# Editing a minibinder against Rickettsieae CyaY

The target was the iron donor protein CyaY from Rickettsieae.

Target sequence: MDNTEFAKLAEQTISLIAEIIETEDKDCLIDIDFQGDILTLTTNQGIFVINKHSAAKEIWLSSPISGPYHFYYTTGIANSGEFGTRSDGAMSISNRRTMSDDVTNFSSIDYRWQSKSSDDLIDILQQELKINFKNTSKT

Starting minibinder: TDEDEDEDEEEAEYEQFARQVLRAMEEKYRRGRASRDDIIRVLQYAAQQFDEIGADDFKDLLLEVADELR

Here is the predicted structure of the unmutated complex.
Amino acid sequence: MDNTEFAKLAEQTISLIAEIIETEDKDCLIDIDFQGDILTLTTNQGIFVINKHSAAKEIWLSSPISGPYHFYYTTGIANSGEFGTRSDGAMSISNRRTMSDDVTNFSSIDYRWQSKSSDDLIDILQQELKINFKNTSKT
Amino acid sequence: TDEDEDEDEEEAEYEQFARQVLRAMEEKYRRGRASRDDIIRVLQYAAQQFDEIGADDFKDLLLEVADELR
Repeated sequence: MDNTEFAKLAEQTISLIAEIIETEDKDCLIDIDFQGDILTLTTNQGIFVINKHSAAKEIWLSSPISGPYHFYYTTGIANSGEFGTRSDGAMSISNRRTMSDDVTNFSSIDYRWQSKSSDDLIDILQQELKINFKNTSKT
Repeated sequence: TDEDEDEDEEEAEYEQFARQVLRAMEEKYRRGRASRDDIIRVLQYAAQQFDEIGADDFKDLLLEVADELR
């Protein structure tokens, strides 16, 4: 994956995170702010910081609850049974850009942002922010 | 693309990240939107991220600011 493809997917991911929080945080408990290229989420538990790093091809998260993470892109295509193997077809399916304009939650997305310890970015945020990123209330 | 050129671009991106974090935290602190402890934690975790990739200069910068806030 080249830097342009990475940057696009990472930006779409970070934007979708912010959009879902905006929609699902009905009590306005989370203050969402972009400072340049970083997303900050201010909560009663502290401040989350989310940013992309195109040179490293990573999304970085600083969680005030669980600490810092470096996430990399992983494909969940036909081999999405948790123990993915080498996949030569990942690029062709990824070229369809499953993050389309009509995506409203993460359940329809066929890729993941995972840390080296197999933490999933969206799972961490869902658990810690109490926001449902995978089954939103939008119809 | 030249390997030295890629490293320069990577370092510039890290510098921009460090500057943006510092600016964001300074504004939140000045406006009373975040506690001192919350900001210190952000800076310490960002420094830890730089430590994990061996970017000691950026790590030390962020830890220095966190120490000044204590």

All structures and outcomes described here were predicted by a model, and none was measured.

## Step 1: E10->Q + E13->Y

In the binder's first helix, E10 rested against target A55, while E13 touched H53 and S54 and hydrogen bonded to the backbone of S54 and A55. The edited design ranked worse than the start, which remained the template. Q10 still met A55, but Y13 kept only the H53 contact. Losing the backbone hydrogen bonds was a likely cost, though the edits were not separated.

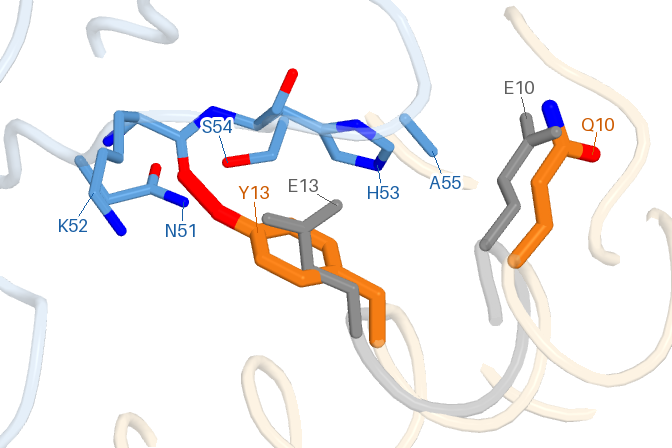
E10->Q and E13->Y near target H53, S54 and A55, with old side chains in gray, new ones in orange and target residues in blue. Here and below, any dashes link polar atoms that lie close in one sampled model; a bond that most other predictions lack is treated as absent in the text.

## Step 2: Q49->K

Binder Q49, in the second helix, lay against target W60, P68 and H70 and hydrogen bonded to the backbone of L61 and Y69. With lysine, the design was expected to be a much weaker binder, and the edit was dropped. The model could not place this variant reliably, so any explanation is tentative, but a positive charge may suit this ring-lined patch poorly.

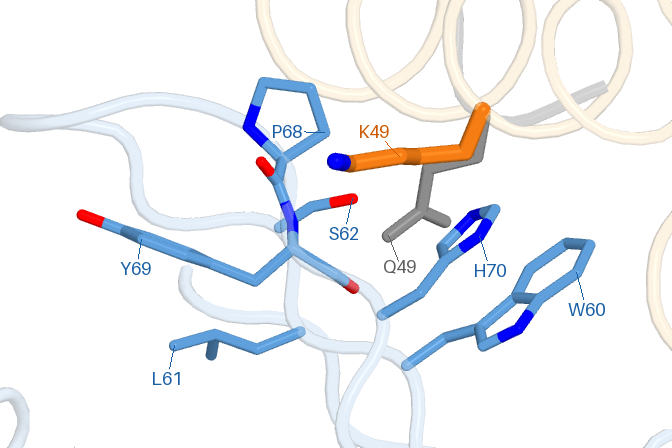
Q49->K laid onto the earlier design's pose, near target W60, P68 and H70.

## Step 3: Q49->A

The same glutamine, with its ring contacts and backbone hydrogen bonds, was changed to alanine. The modelled interaction got stronger, and this design became the template. A49 still touched target W60 and P68, and binder E52 gained a hydrogen bond to target H70. The glutamine's hydrogen bonds may not have repaid the cost of burying a polar group.

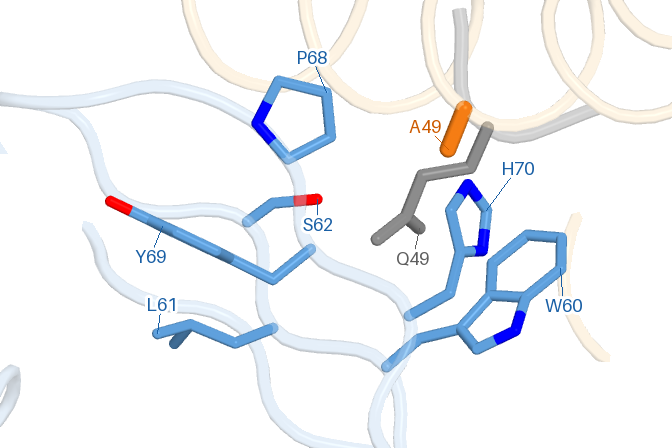
Q49->A near target W60, P68 and H70.

## Step 4: V21->A

V21, in the binder's first helix, only grazed target I38 and V49. Shortening it was predicted to be very harmful, and valine stayed. The binder shifted on the target: Y45 found new partners, but Y14 and F17 both lost target W60. The valine probably supported the binding geometry more than its faint contacts suggested.

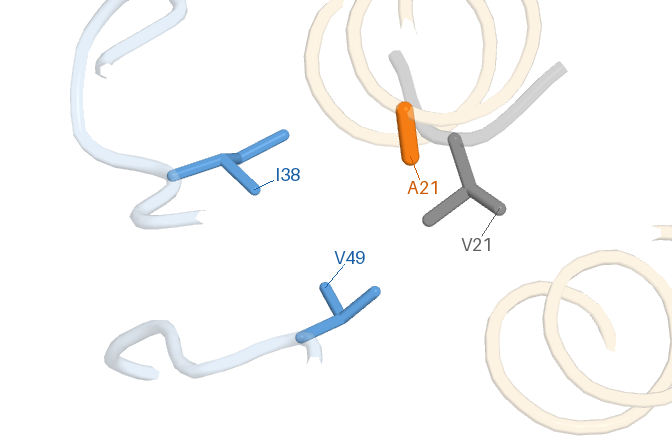
V21->A near target I38 and V49.

## Step 5: E10->Q + E27->M

Binder E10 touched target A55, and E27, late in the first helix, hydrogen bonded to Q35. The pair of edits left the ranking about level and was not kept. Q10 held on to A55, while M27 merely brushed Q35. That hydrogen bond seemed dispensable, and the tolerance of Q10 here pointed toward Y13 as the problem in step 1.

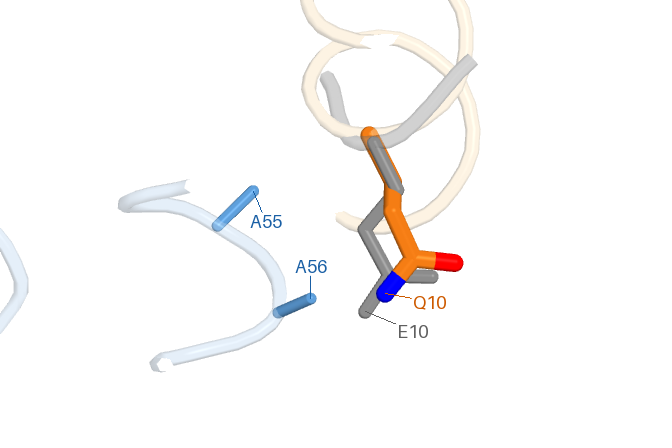
E10->Q near target A55 and A56.

## Step 6: Q20->L

In the template, Q20 of the first helix leaned on target I38. Leucine was predicted to be harmless but no help, so the template stood. L20 made the same contact, and its greater hydrophobicity apparently added little.

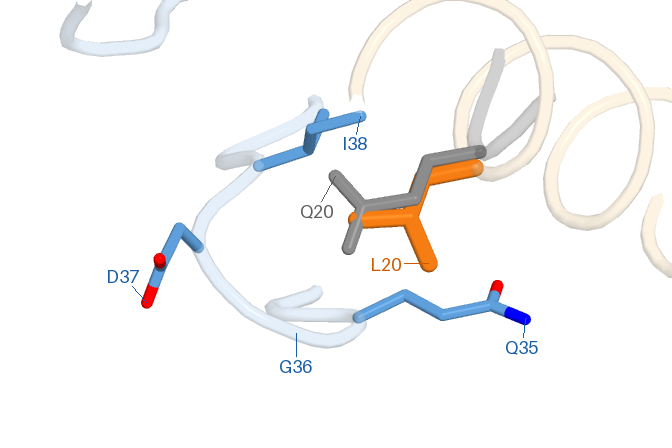
Q20->L near target G36, D37 and I38.

## Step 7: Q20->H + E52->N

These edits replaced Q20, against target I38, and the second helix's E52, hydrogen bonded to target H70. The result ranked far worse and was discarded. Yet H20 still touched I38, and N52 both hydrogen bonded to H70 and lay against it. The contacts did not explain the drop, and neither edit could be singled out.

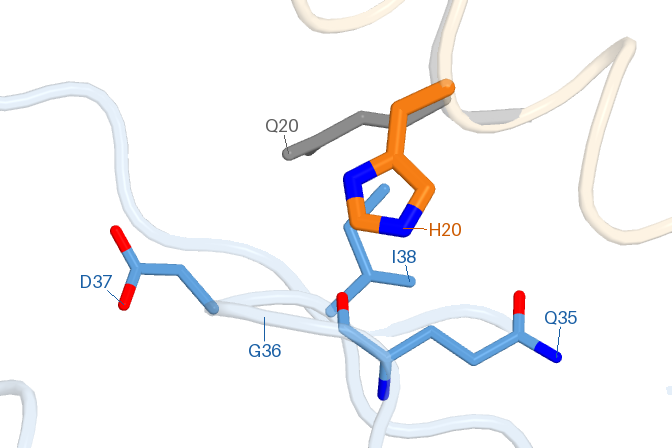
Q20->H near target G36, D37 and I38.

## Step 8: E10->M + Y14->V

Binder E10 sat by target A55, and one helical turn along, Y14 pressed against H53 and W60. The modelled interaction got much weaker, and neither edit was carried forward. M10 reached both A55 and A56, but V14 had no lasting contact with the target. Losing an aromatic ring against two target rings was the likelier cause.

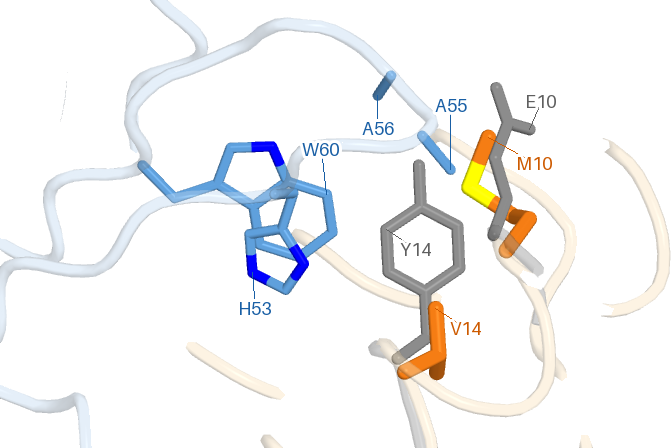
E10->M and Y14->V near target H53, A55, A56 and W60.

## Step 9: Y14->K + Y29->F

Y14, the partner of target H53 and W60, was edited along with binder Y29, which made no consistent target contact. This variant was expected to be a weaker binder and was set aside. F29 likewise stayed out of the interface, and K14 failed to hold either target ring. As with valine, the missing tyrosine seemed responsible, although it was never changed alone.

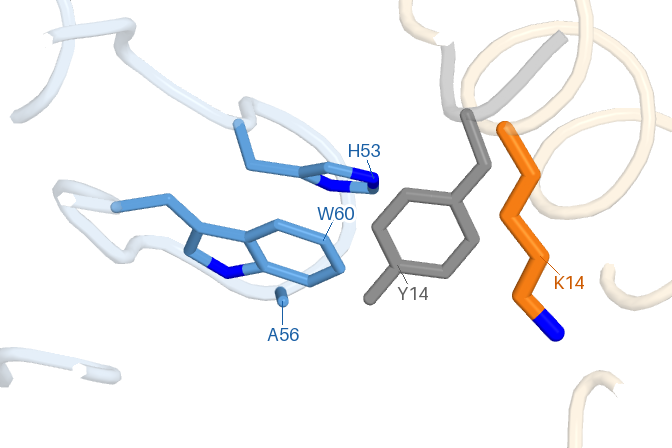
Y14->K near target H53, A56 and W60.

## Step 10: R41->K

From the binder's second helix, R41 touched target P64 and hydrogen bonded to the backbone of Q45 and P64. Lysine ranked about the same, leaving the template unchanged. K41 kept the P64 contact without the hydrogen bonds, suggesting that they contributed little.

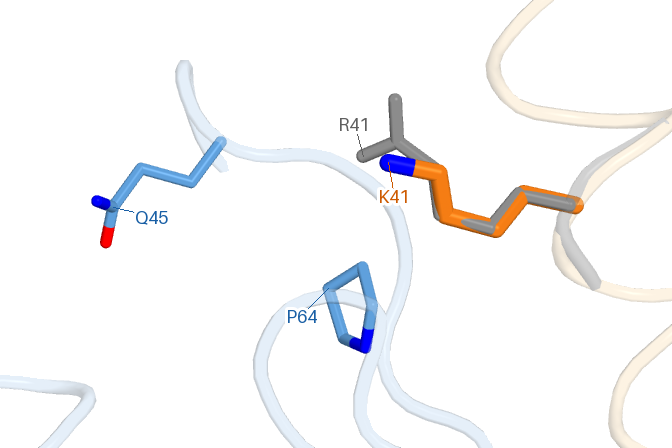
R41->K near target Q45 and P64.

## Step 11: K28->E + A49->F

Binder K28, near the end of the first helix, touched and hydrogen bonded to target T40, while A49 met W60 and P68. Together the edits were predicted to be neutral, and they were not adopted. E28 hydrogen bonded to target T42 and touched I47, but came close to the like charge of D31. F49 contacted target H53, W60 and H70, while binder Y14 lost H53 and W60. Gains and losses may have cancelled, but position 49 evidently had room for a large ring.

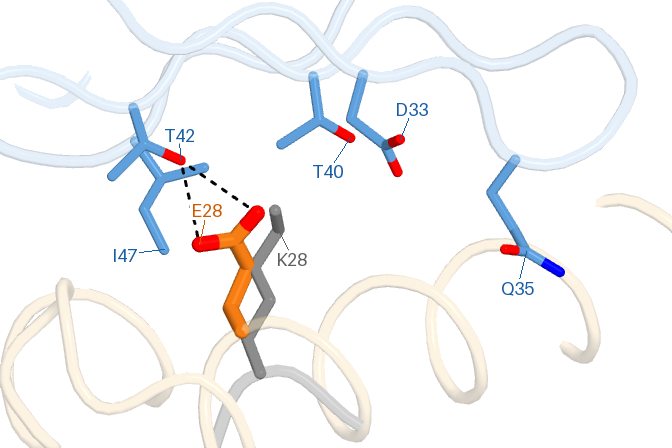
K28->E near target D33, T40, T42 and I47.

## Step 12: F50->Y

F50, in the binder's second helix, lay against target W60. Adding a hydroxyl left the modelled interaction essentially unchanged, and phenylalanine stayed. Y50 also met W60, so the ring was probably the useful part.

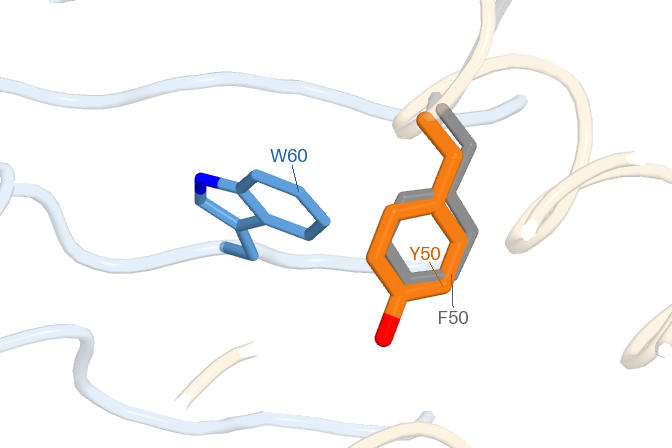
F50->Y near target W60.

## Step 13: E13->Y + R33->T

Binder E13 hydrogen bonded to the backbone of target S54 and A55, and R33, in the loop between the helices, formed a salt bridge with target D31. Replacing both was predicted to be very harmful, so the template was retained. Y13 touched S54 and A55 without the hydrogen bonds, and T33 only skimmed target T42. Either lost polar interaction could have mattered, and the first echoed step 1.

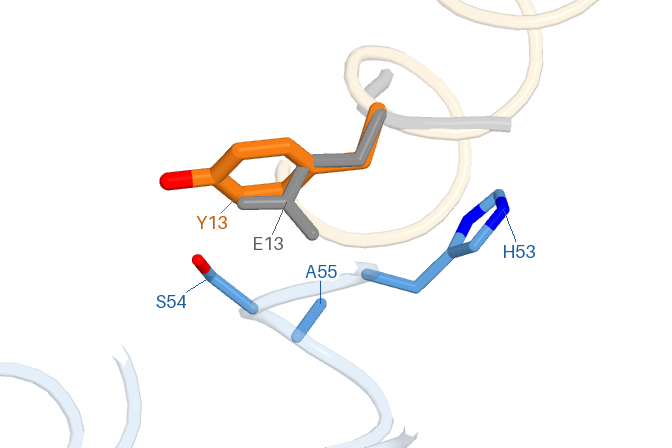
E13->Y near target H53, S54 and A55.

## Step 14: A49->R

Binder A49, beside target W60 and P68, was changed to arginine. The design ranked worse, and alanine stayed. R49 made a salt bridge with target E58 and touched W60 and H70, but binder E52 lost its hydrogen bond to H70 and Y45 lost target P64. Given the results with lysine and phenylalanine, a long, positively charged side chain seemed a likelier problem than bulk alone.

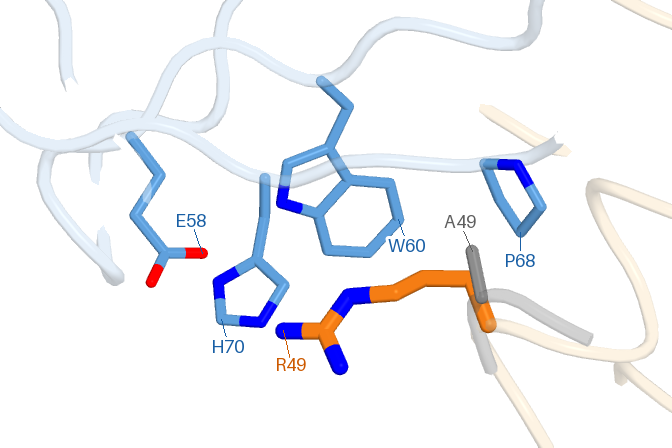
A49->R near target E58, W60, P68 and H70.

## Step 15: D6->Y

D6, near the binder's N-terminus, made only glancing contact with target A55. Tyrosine was predicted to make no real difference and was not kept. Y6 found no regular partner, probably because it sat too far out from the interface.

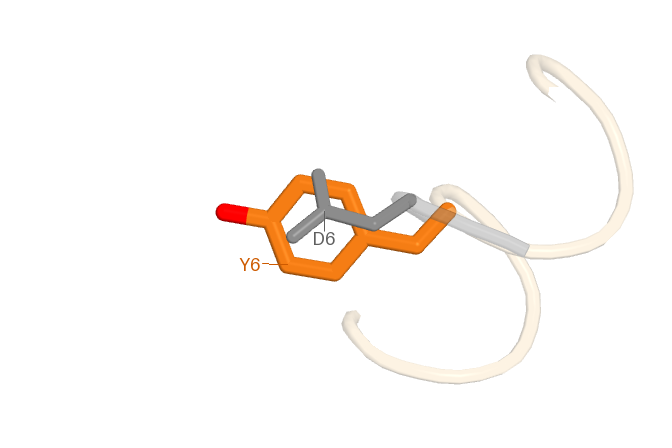
D6->Y, with no target residue close enough to be drawn.

## Step 16: A24->N

A24, in the binder's first helix, lightly touched target Q35 and I38. With asparagine the ranking held steady, as did the template. N24 lay against Q35 and hydrogen bonded to its backbone, while binder K28 traded its hydrogen bond to target T40 for one to T42 and a salt bridge with D31. These polar contacts may only have replaced similar ones with water.

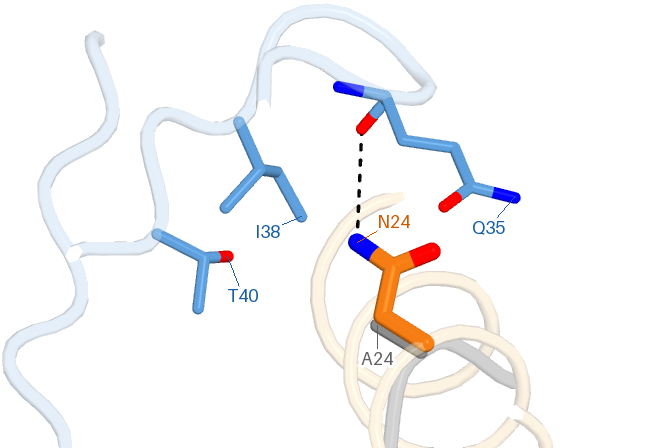
A24->N near target Q35, I38 and T40.

## Step 17: Q48->N

Q48, in the binder's second helix, rested on target P68. The modelled interaction got weaker with asparagine, and the edit was dropped. One methylene shorter, N48 hardly reached the proline, which suggested that length mattered here.

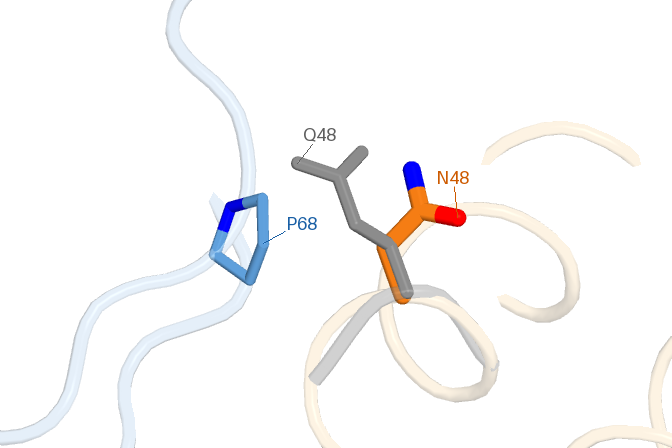
Q48->N near target P68.

## Step 18: E10->I + V42->A

Binder E10 touched target A55, and V42, in the second helix, sat against target I47 and V49. The edited design was expected to be a stronger binder and became the template. I10 covered both A55 and A56, a plausible match for a nonpolar side chain. A42 kept only I47, but binder K28 and A34 now reached that residue too, perhaps because the smaller side chain let them settle closer. Neither edit was tried alone, so the credit belonged to the pair.

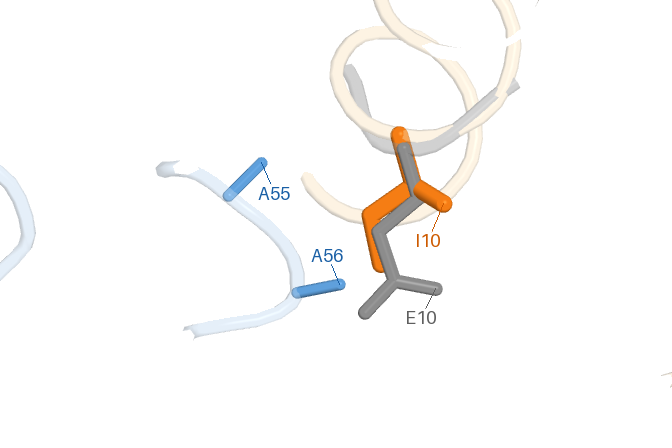
E10->I near target A55 and A56.

## The best design

The best design carried E10->I + V42->A + Q49->A. It ranked far better than the start, and its interface was predicted with confidence.

Final sequence: TDEDEDEDEIEAEYEQFARQVLRAMEEKYRRGRASRDDIIRALQYAAQAFDEIGADDFKDLLLEVADELR

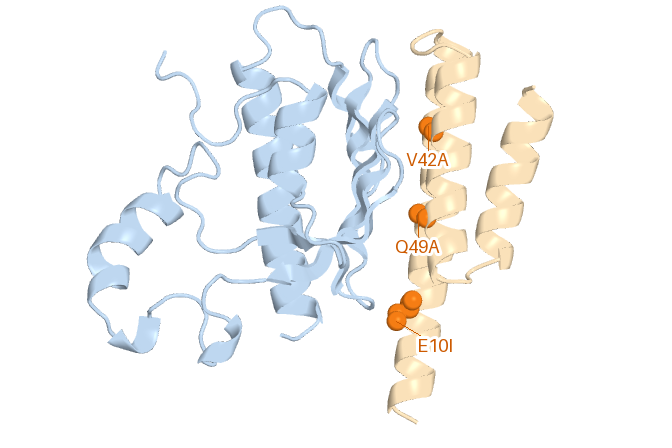
The whole final complex, with the target in pale blue, the binder in pale orange and side chains that differ from the start as orange spheres.

## What CyaY wants from a binder

The predictions favored aromatic and nonpolar cover for target H53, W60 and P68. Binder Y14 and F17 met H53 and W60, F50 and I53 added to the cover on W60, and Y45 and Q48 lay against P68. The edits supported keeping a ring at 14, glutamine's reach at 48 and valine at 21, while either phenylalanine or tyrosine served at 50. F17, Y45 and I53 were never varied, so the case for them rested on contacts alone.

Binder position 49 did best with alanine, and lysine and arginine were both disfavored there. Isoleucine at 10, facing target A55 and A56, was favored together with alanine at 42, facing target I47.

Among the binder's polar residues, the predictions favored keeping E13 for its hydrogen bonds to the target backbone and, less certainly, R33 for its salt bridge with target D31. Combining H20 with N52 was best avoided. The single edits Y6, L20, N24 and K41 changed little, and a new hydrogen bond or salt bridge did not by itself ensure a stronger predicted interaction.